Target, small ribosomal subunit protein uS9: MTQQQYYYGTGRRKTAIARVRVYNTPGGSTVNGRPIDEVFTVGAWLRQAISPLQVTDLADKVTVVAKTHGGGTAGQAGAFAHGLARALVVMDENYRKPLRAAGLMTRDPRMKESKKYGLKRARKAPQYTKR

Starting nanobody, numbered sequentially along the chain, as is the target: QVQLQESGGGLVQAGSSLRLACAATGSIFSKYSRGWYRQAPGKQRGMVAIISSNGRTLYADSVKGRFTISRDNAKNTVYLQMNSLKPEDTATYYCHAYRFRLRDGDLDYDSYWGQGTQVTVSS

Backbone model:
């Protein structure tokens, strides 16, 4: 009996890998067959992992089922978020832009692809850097 | 405040059926997704079935076609009908209620578990 269509994404952070399925129905999220809040027990890890759902306003509309391995739990939370963002784009391309703007479409959010242009003015922006 | 109570477990022979129930107290039912998870000795807790707030269902591959999850809004209760039970279905079965909430601009995750009911399937 075929249950449901899902959308798939793979994510990476450092040595952690996540294989993420998104089902277009509300439900509980699991990682390695366990509820997500039992795997990502530190609040910052859980918030990072589910941030793609917050960015897209899908938290009450989808179920996420993932398998992770490698790295530590913090790395797996990042890999999960990356894989989830990619799966959401497969579900609907309109999510690509807000997810990219939130830095969720790259395996390392510190990648500087678009920030090179910002560095030309970083001395007056805060921060830039430093600070 | 919010409590989940499982019932309906027991010892049965392979091939038998059982129906588990999970009653909830409080106003959890209408906006929460509910689920059943199980834990065998020496293993981690794993998903068995989920029913969303809009009634859609998701099953683990190992139970598809044998188990059915349902909800009864009037009784604030979810059920797991387990048919054609196998020894590998032996586990403690837990019910789960979950939703995301927006609180002061932050996204929060409400998650509640029952205390579990034992299901033992003899060969």
């Amino acid at each position: 009996m075929t249950q449901q269509q899902y959308y798939y994404g793979t994510g990476r952070r450092k040595t952690a890998i996540a294989r993420v399925r998104v089902y277009n129905t509300p439900g509980g999220s699991t990682v390695n067959g366990r509820p997500i809040d039992e795997v990502f027990t530190v609040g910052a890890w859980l918030r990072q992992a589910i941030s793609p759902l917050q960015v897209t306003d899908l938290a009450d509309k989808v179920t996420v089922v993932a398998k992770t391995h490698g790295g530590g739990t913090a790395g797996q939370a990042g890999a999960f978020a990356h894989g989830l963002a990619r799966a959401l784009v497969v579900m609907d391309e309109n999510y690509r832009k807000p997810l990219r703007a939130a830095g969720l479409m790259t395996r390392d959010p510190r990648m500087k692809e678009s920030k090179k242009y910002g560095l030309k003015r970083a001395r007056k922006a805060p921060q830039y850097t430093k600070r | 405040q919010v409590q989940l109570q499982e019932s309906g477990g027991g010892l049965v022979q392979a091939g038998s059926s059982l129906r588990l129930a999970c009653a909830a107290t409080g106003s959890i039912f209408s906006k929460y997704s509910r689920g059943w998870y199980r834990q065998a000795p020496g293993k981690q807790r794993g998903m068995v079935a989920i029913i969303s707030s809009n009634g859609r269902t998701l099953y683990a591959d190992s139970v598809k076609g044998r188990f059915t999850i349902s909800r009864d809004n009037a009784k604030n209760t979810v059920y797991l009908q387990m048919n054609s039970l196998k020894p590998e279905d032996t586990a403690t079965y837990y019910c789960h209620a979950y939703r995301f909430r927006l609180r002061d601009g932050d996204l929060d995750y409400d998650s509640y578990w029952g205390q579990g009911t034992q299901v033992t399937v003899s060969s």

All structures and binding outcomes described here are predictions from modeled complexes, not measurements.

## Variant 1: Y98N and F100Y

In the binder's CDR3, Tyr98 lies against target Gly27 and Gly28, hydrogen-bonding to the Gly27 backbone, while Phe100 contacts target Ile50, Leu53 and Ala59. Together, Y98N and F100Y are predicted to strengthen binding, and this variant becomes the template. Asn98 only grazes the glycines, but Tyr100 keeps the hydrophobic contacts and adds a hydrogen bond to target Ser29. That bond may contribute, although neither mutation is tested alone.

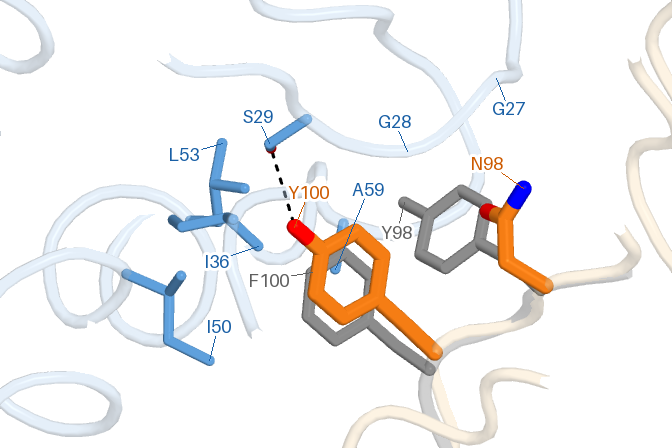
F100Y and Y98N near target Gly27, Ser29 and Leu53, with old side chains gray, new ones orange and target residues blue. Here and below, any dashes link polar atoms that lie close in one sampled model; the text counts only contacts that most of the models share.

## Variant 2: R56K

R56K replaces a CDR2 arginine resting on target Thr25. Predicted binding is essentially unchanged, and the template stays. Lys56 makes the same contact, suggesting that either long, basic side chain serves.

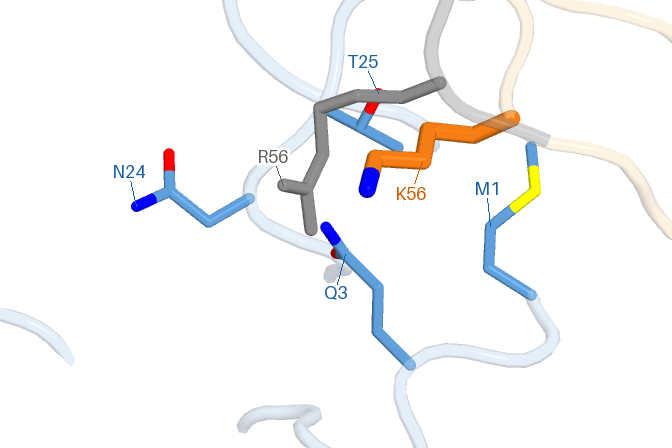
R56K beside target Asn24 and Thr25.

## Variant 3: S33H and Y100D

S33H alters a CDR1 serine touching target Gly27, and Y100D replaces the tyrosine spanning target Ser29 and the hydrophobic patch. The pair is predicted to weaken binding greatly and is discarded. No reliable pose emerges. Aspartate would bring charge to a nonpolar surface, and histidine may crowd Gly27.

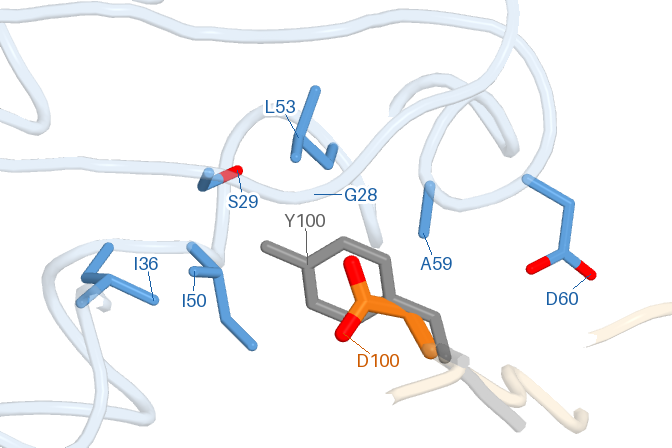
Y100D with target Ser29, Ile50, Leu53 and Ala59.

## Variant 4: I50V and Y100R

Binder Ile50, in CDR2, just brushes target Gly27, whereas Tyr100 sits on target Ile50, Leu53 and Ala59. Combining I50V with Y100R is predicted to weaken binding, so the template stands. The binding mode is uncertain, but arginine is plausibly a poor substitute for an aromatic ring on this patch.

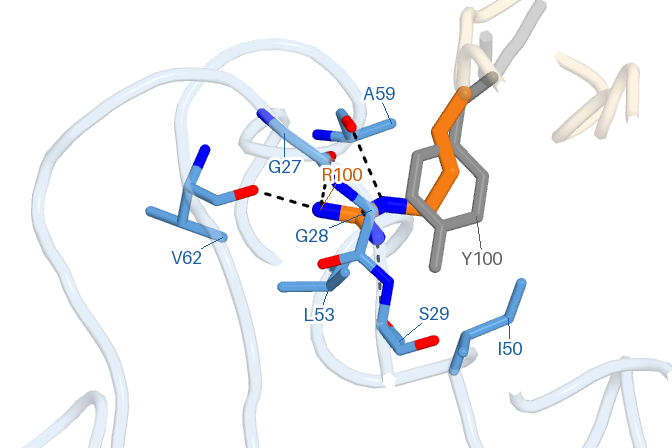
Y100R with target Ser29, Ile50 and Leu53.

## Variant 5: N98S and L107D

N98S changes a residue that scarcely reaches target Gly27 and Gly28, and L107D replaces a CDR3 leucine contacting target Ile50, Leu53, Gln54 and Ala59. Weaker binding is predicted, and the variant is dropped. The model settles on no dependable pose. Exchanging a well-packed leucine for a carboxylate seems the likelier cause.

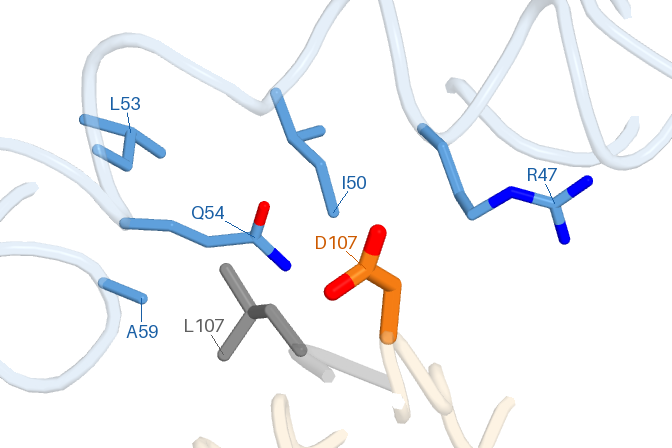
L107D with target Ile50, Leu53, Gln54 and Ala59.

## Variant 6: S33P

Binder Ser33 rests on target Gly27. On its own, S33P is predicted to strengthen binding greatly, giving a new template. Pro33 keeps that contact, while binder Ser52 gains a hydrogen bond to target Thr25 and binder Asp106 a salt bridge to target Arg47. Proline restricts the backbone and may hold CDR1 in a shape that suits the target's glycine-rich loop.

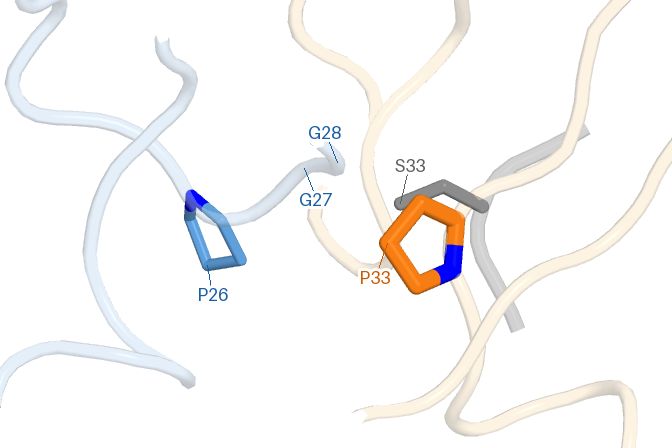
S33P beside target Pro26, Gly27 and Gly28.

## Variant 7: P33I and D108L

P33I replaces the proline on target Gly27, and D108L changes a CDR3 aspartate that lightly touches target Leu46 and Ile50. These mutations are predicted to weaken binding and are not kept. Ile33 still reaches Gly27, but Leu108 finds no lasting partner, and the newly gained bonds to target Thr25 and Arg47 disappear. Loss of proline's rigidity is one possible explanation.

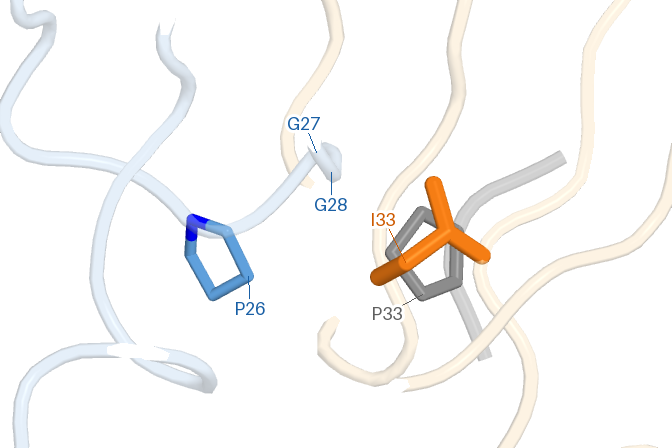
P33I beside target Pro26, Gly27 and Gly28.

## Variant 8: L58Y and Y100N

CDR2 Leu58 lies against target Gln4 and Tyr23, and binder Tyr100 covers the hydrophobic patch. With L58Y and Y100N, predicted binding weakens sharply, and the template is retained. The complex cannot be modeled with confidence. Asparagine is probably too small and polar to replace the ring, though Tyr58 may share the blame.

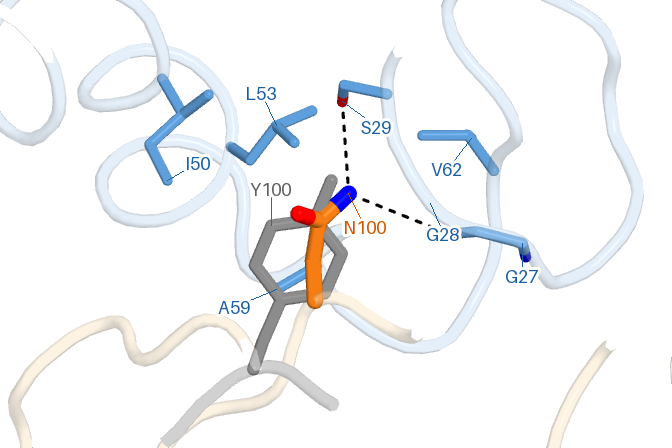
Y100N with target Ser29, Ile50, Leu53 and Ala59.

## Variant 9: I50D and Y100K

Binder Ile50 now has no persistent target contact, while Tyr100 still engages target Ser29, Ile50, Leu53 and Ala59. I50D with Y100K is predicted to weaken binding severely, and both are set aside. Again the pose is unresolved. Lysine likely suits the nonpolar patch poorly, and Asp50 could disturb the nanobody's own packing.

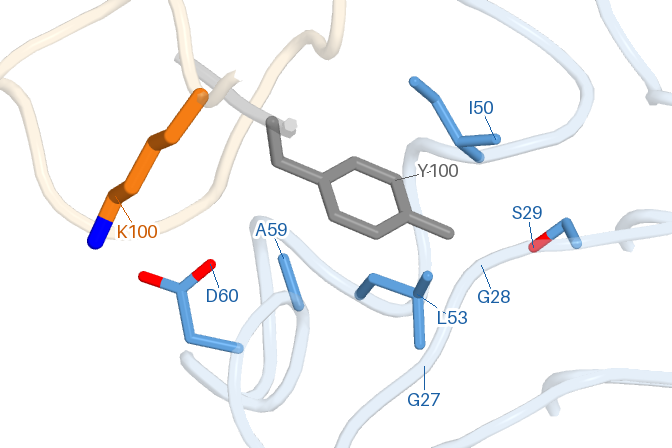
Y100K, laid onto the template's pose, near target Ser29, Ile50 and Leu53.

## Variant 10: H96R

H96R lengthens a CDR3 residue in marginal contact with target Pro35. The mutation is predicted to weaken binding and is left out. Arg96 forms a salt bridge with target Asp37, but binder Asp106 loses its own with target Arg47, and binder Leu107 leaves target Leu53. Accommodating arginine may shift CDR3, costing more than the new charge pair returns.

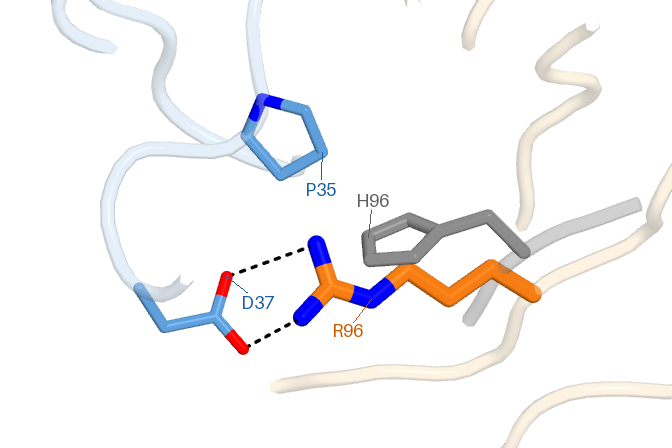
H96R near target Pro35 and Asp37.

## Variant 11: N54D and D106S

CDR2 Asn54 hydrogen-bonds to target Thr25, and CDR3 Asp106 pairs with target Arg47. N54D and D106S together are predicted to strengthen binding, and the template takes on both. Asp54 keeps the hydrogen bond and adds packing against target Pro26. Ser106 still touches Arg47, so the salt bridge appears dispensable. The gain may come from a closer CDR2 fit, but the two effects are not separated.

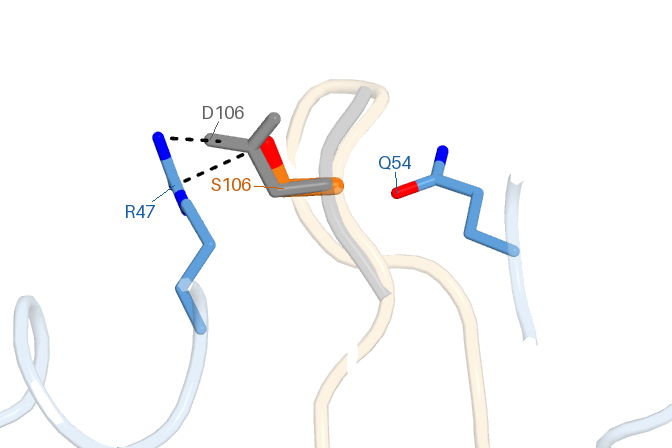
D106S near target Arg47 and Gln54.

## Variant 12: S53G and T57I

In CDR2, Ser53 skims target Pro26, and Thr57 skims target Met1 and Thr2. S53G plus T57I is predicted to weaken binding, leaving the template in place. Gly53 makes no stable contact, Ile57 only brushes target Thr25, and binder Ser52 and Tyr109 lose hydrogen bonds to target Thr25 and Ser29, respectively. Glycine may make the loop too flexible.

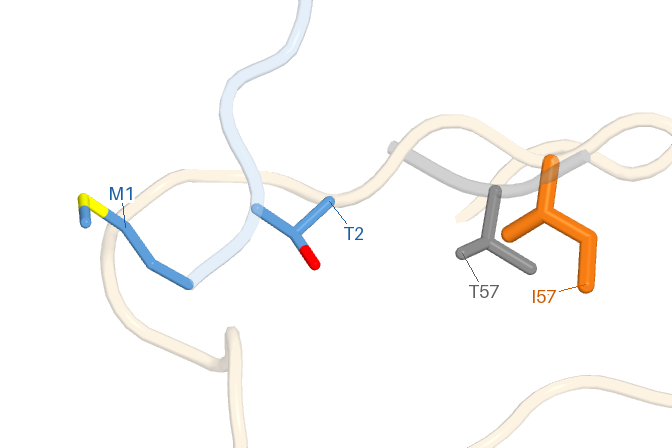
T57I near target Met1 and Thr2.

## Variant 13: P33D

P33D changes the binder proline that meets target Gly27. A large loss of binding strength is predicted, so proline stays. Asp33 still touches Gly27, but binder Met47 loses packing on target Gly33, and binder Ser111 loses a backbone hydrogen bond to target Asp37. Aspartate lacks proline's rigidity and probably pays to bury its charge against a loop offering no counter-charge.

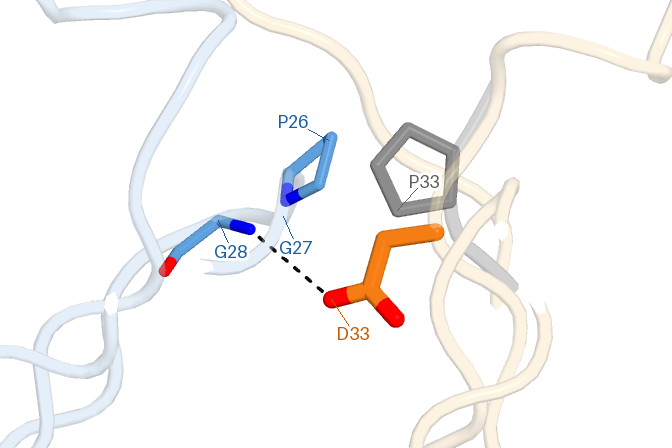
P33D beside target Pro26, Gly27 and Gly28.

## Variant 14: S53W and S111N

Binder Ser53 makes slight contact with target Pro26, and CDR3 Ser111 hydrogen-bonds to target Asp37 through both backbone and side chain. Introducing S53W and S111N is predicted to weaken binding markedly, and neither is adopted. Trp53 packs against Pro26, and Asn111 keeps a side-chain bond to Asp37 but loses the backbone one. Despite some new contacts elsewhere, binder Tyr100 leaves target Leu53, suggesting that the larger side chains displace the nanobody.

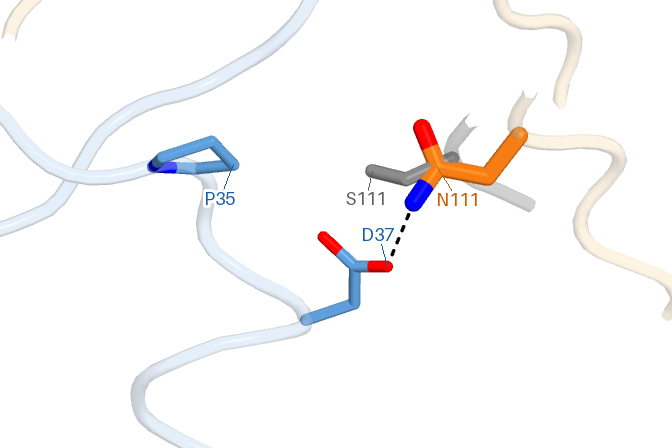
S111N near target Pro35 and Asp37.

## Variant 15: R56K and N98S

Binder Arg56 now lies on target Thr25 and hydrogen-bonds to the target Asn24 backbone, while binder Asn98 remains at the fringe of target Gly27 and Gly28. R56K with N98S is predicted to strengthen binding, making this the template. Lys56 keeps only the Thr25 contact and Ser98 barely reaches Gly28, so these contacts do not explain the gain. The neutral result for R56K alone points toward Ser98, though it comes from an earlier template.

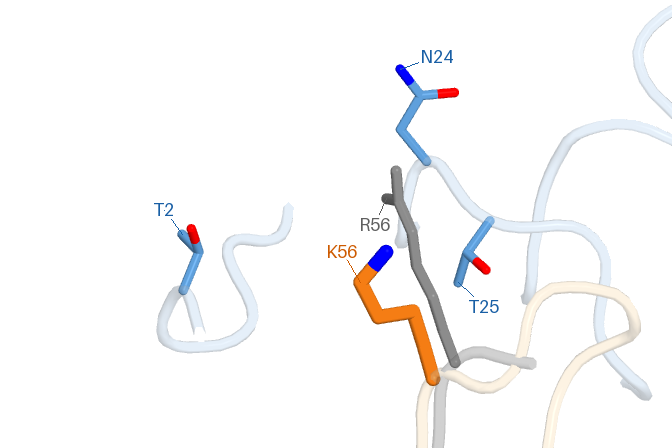
R56K near target Thr2, Asn24 and Thr25.

## Variant 16: D54S and S106E

Binder Asp54 engages target Thr25 and Pro26, and binder Ser106 rests on target Arg47. D54S and S106E are predicted to weaken binding substantially and are not carried forward. Glu106 restores a salt bridge to Arg47, but Ser54 hardly touches its partners, and neighboring Ser53 loses its hydrogen bonds to the Pro26 backbone. A loosened CDR2 probably outweighs the charge pair.

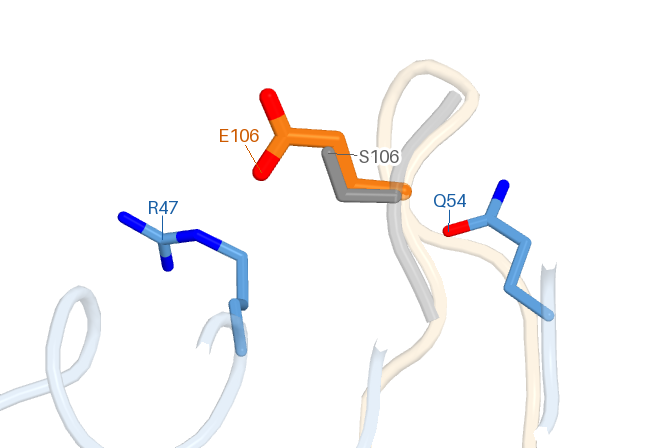
S106E near target Arg47 and Gln54.

## Variant 17: S53M and K56Q

Binder Ser53 contacts target Pro26 and hydrogen-bonds to its backbone, while binder Lys56 lies on target Thr25. S53M with K56Q leaves predicted binding about the same, and the template is unchanged. Met53 preserves the packing and the backbone-to-backbone bond, and Gln56 still covers Thr25. Neither the serine hydroxyl nor the positive charge appears essential.

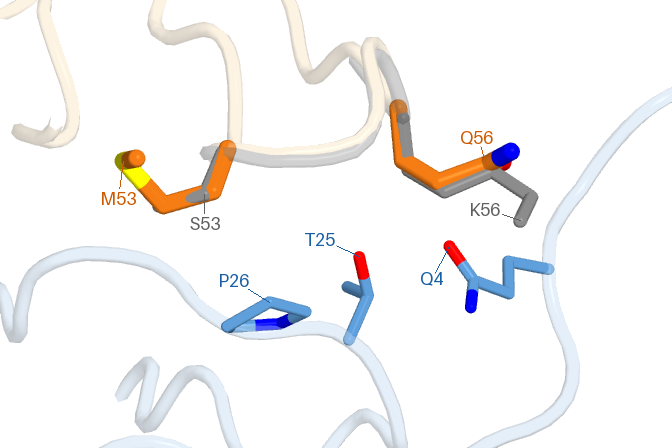
K56Q and S53M near target Gln4, Thr25 and Pro26.

## Final design and target preferences

Variant 15 is the best overall, carrying S33P, N54D, R56K, N98S, F100Y and D106S. Its interface is modeled with confidence, and it is predicted to bind much more strongly than the starting nanobody.

Final sequence: QVQLQESGGGLVQAGSSLRLACAATGSIFSKYPRGWYRQAPGKQRGMVAIISSDGKTLYADSVKGRFTISRDNAKNTVYLQMNSLKPEDTATYYCHASRYRLRDGSLDYDSYWGQGTQVTVSS

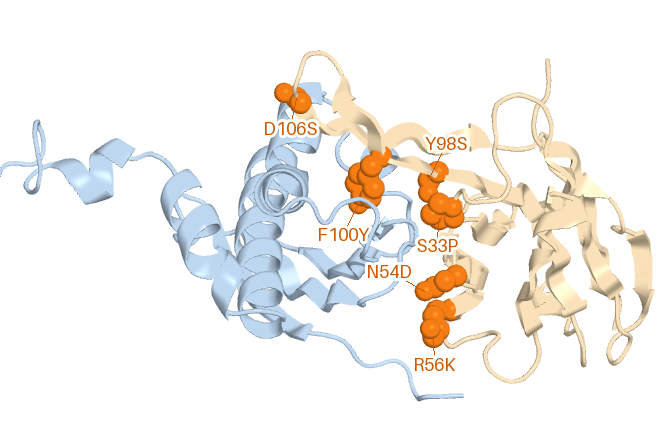
The final complex, with the target pale blue, the binder pale orange and side chains that differ from the start as orange spheres.

On the hydrophobic patch of target Ile50, Leu53 and Ala59, the predictions favor binder Leu107 and an aromatic residue at 100, with tyrosine also reaching target Ser29. Every variant placing a charged or small polar residue at these positions fares worse, although each carries a second mutation.

Against the target loop from Thr25 to Gly28, the clearest preference is for proline at binder position 33. The best design also has Ser52 and Asp54 bonding to target Thr25, and a small Ser98. Position 56 accepts several long polar side chains, and position 53 tolerates methionine, whereas variants with glycine or tryptophan there fare worse.

Around target Pro35, Asp37 and Glu38, the models support keeping binder His96 and Ser111, alongside the untested contacts of Arg45, Tyr109 and Trp113. They argue against aspartate at binder position 33, and against adding salt bridges to target Asp37 or Arg47 at the expense of existing packing and hydrogen bonds.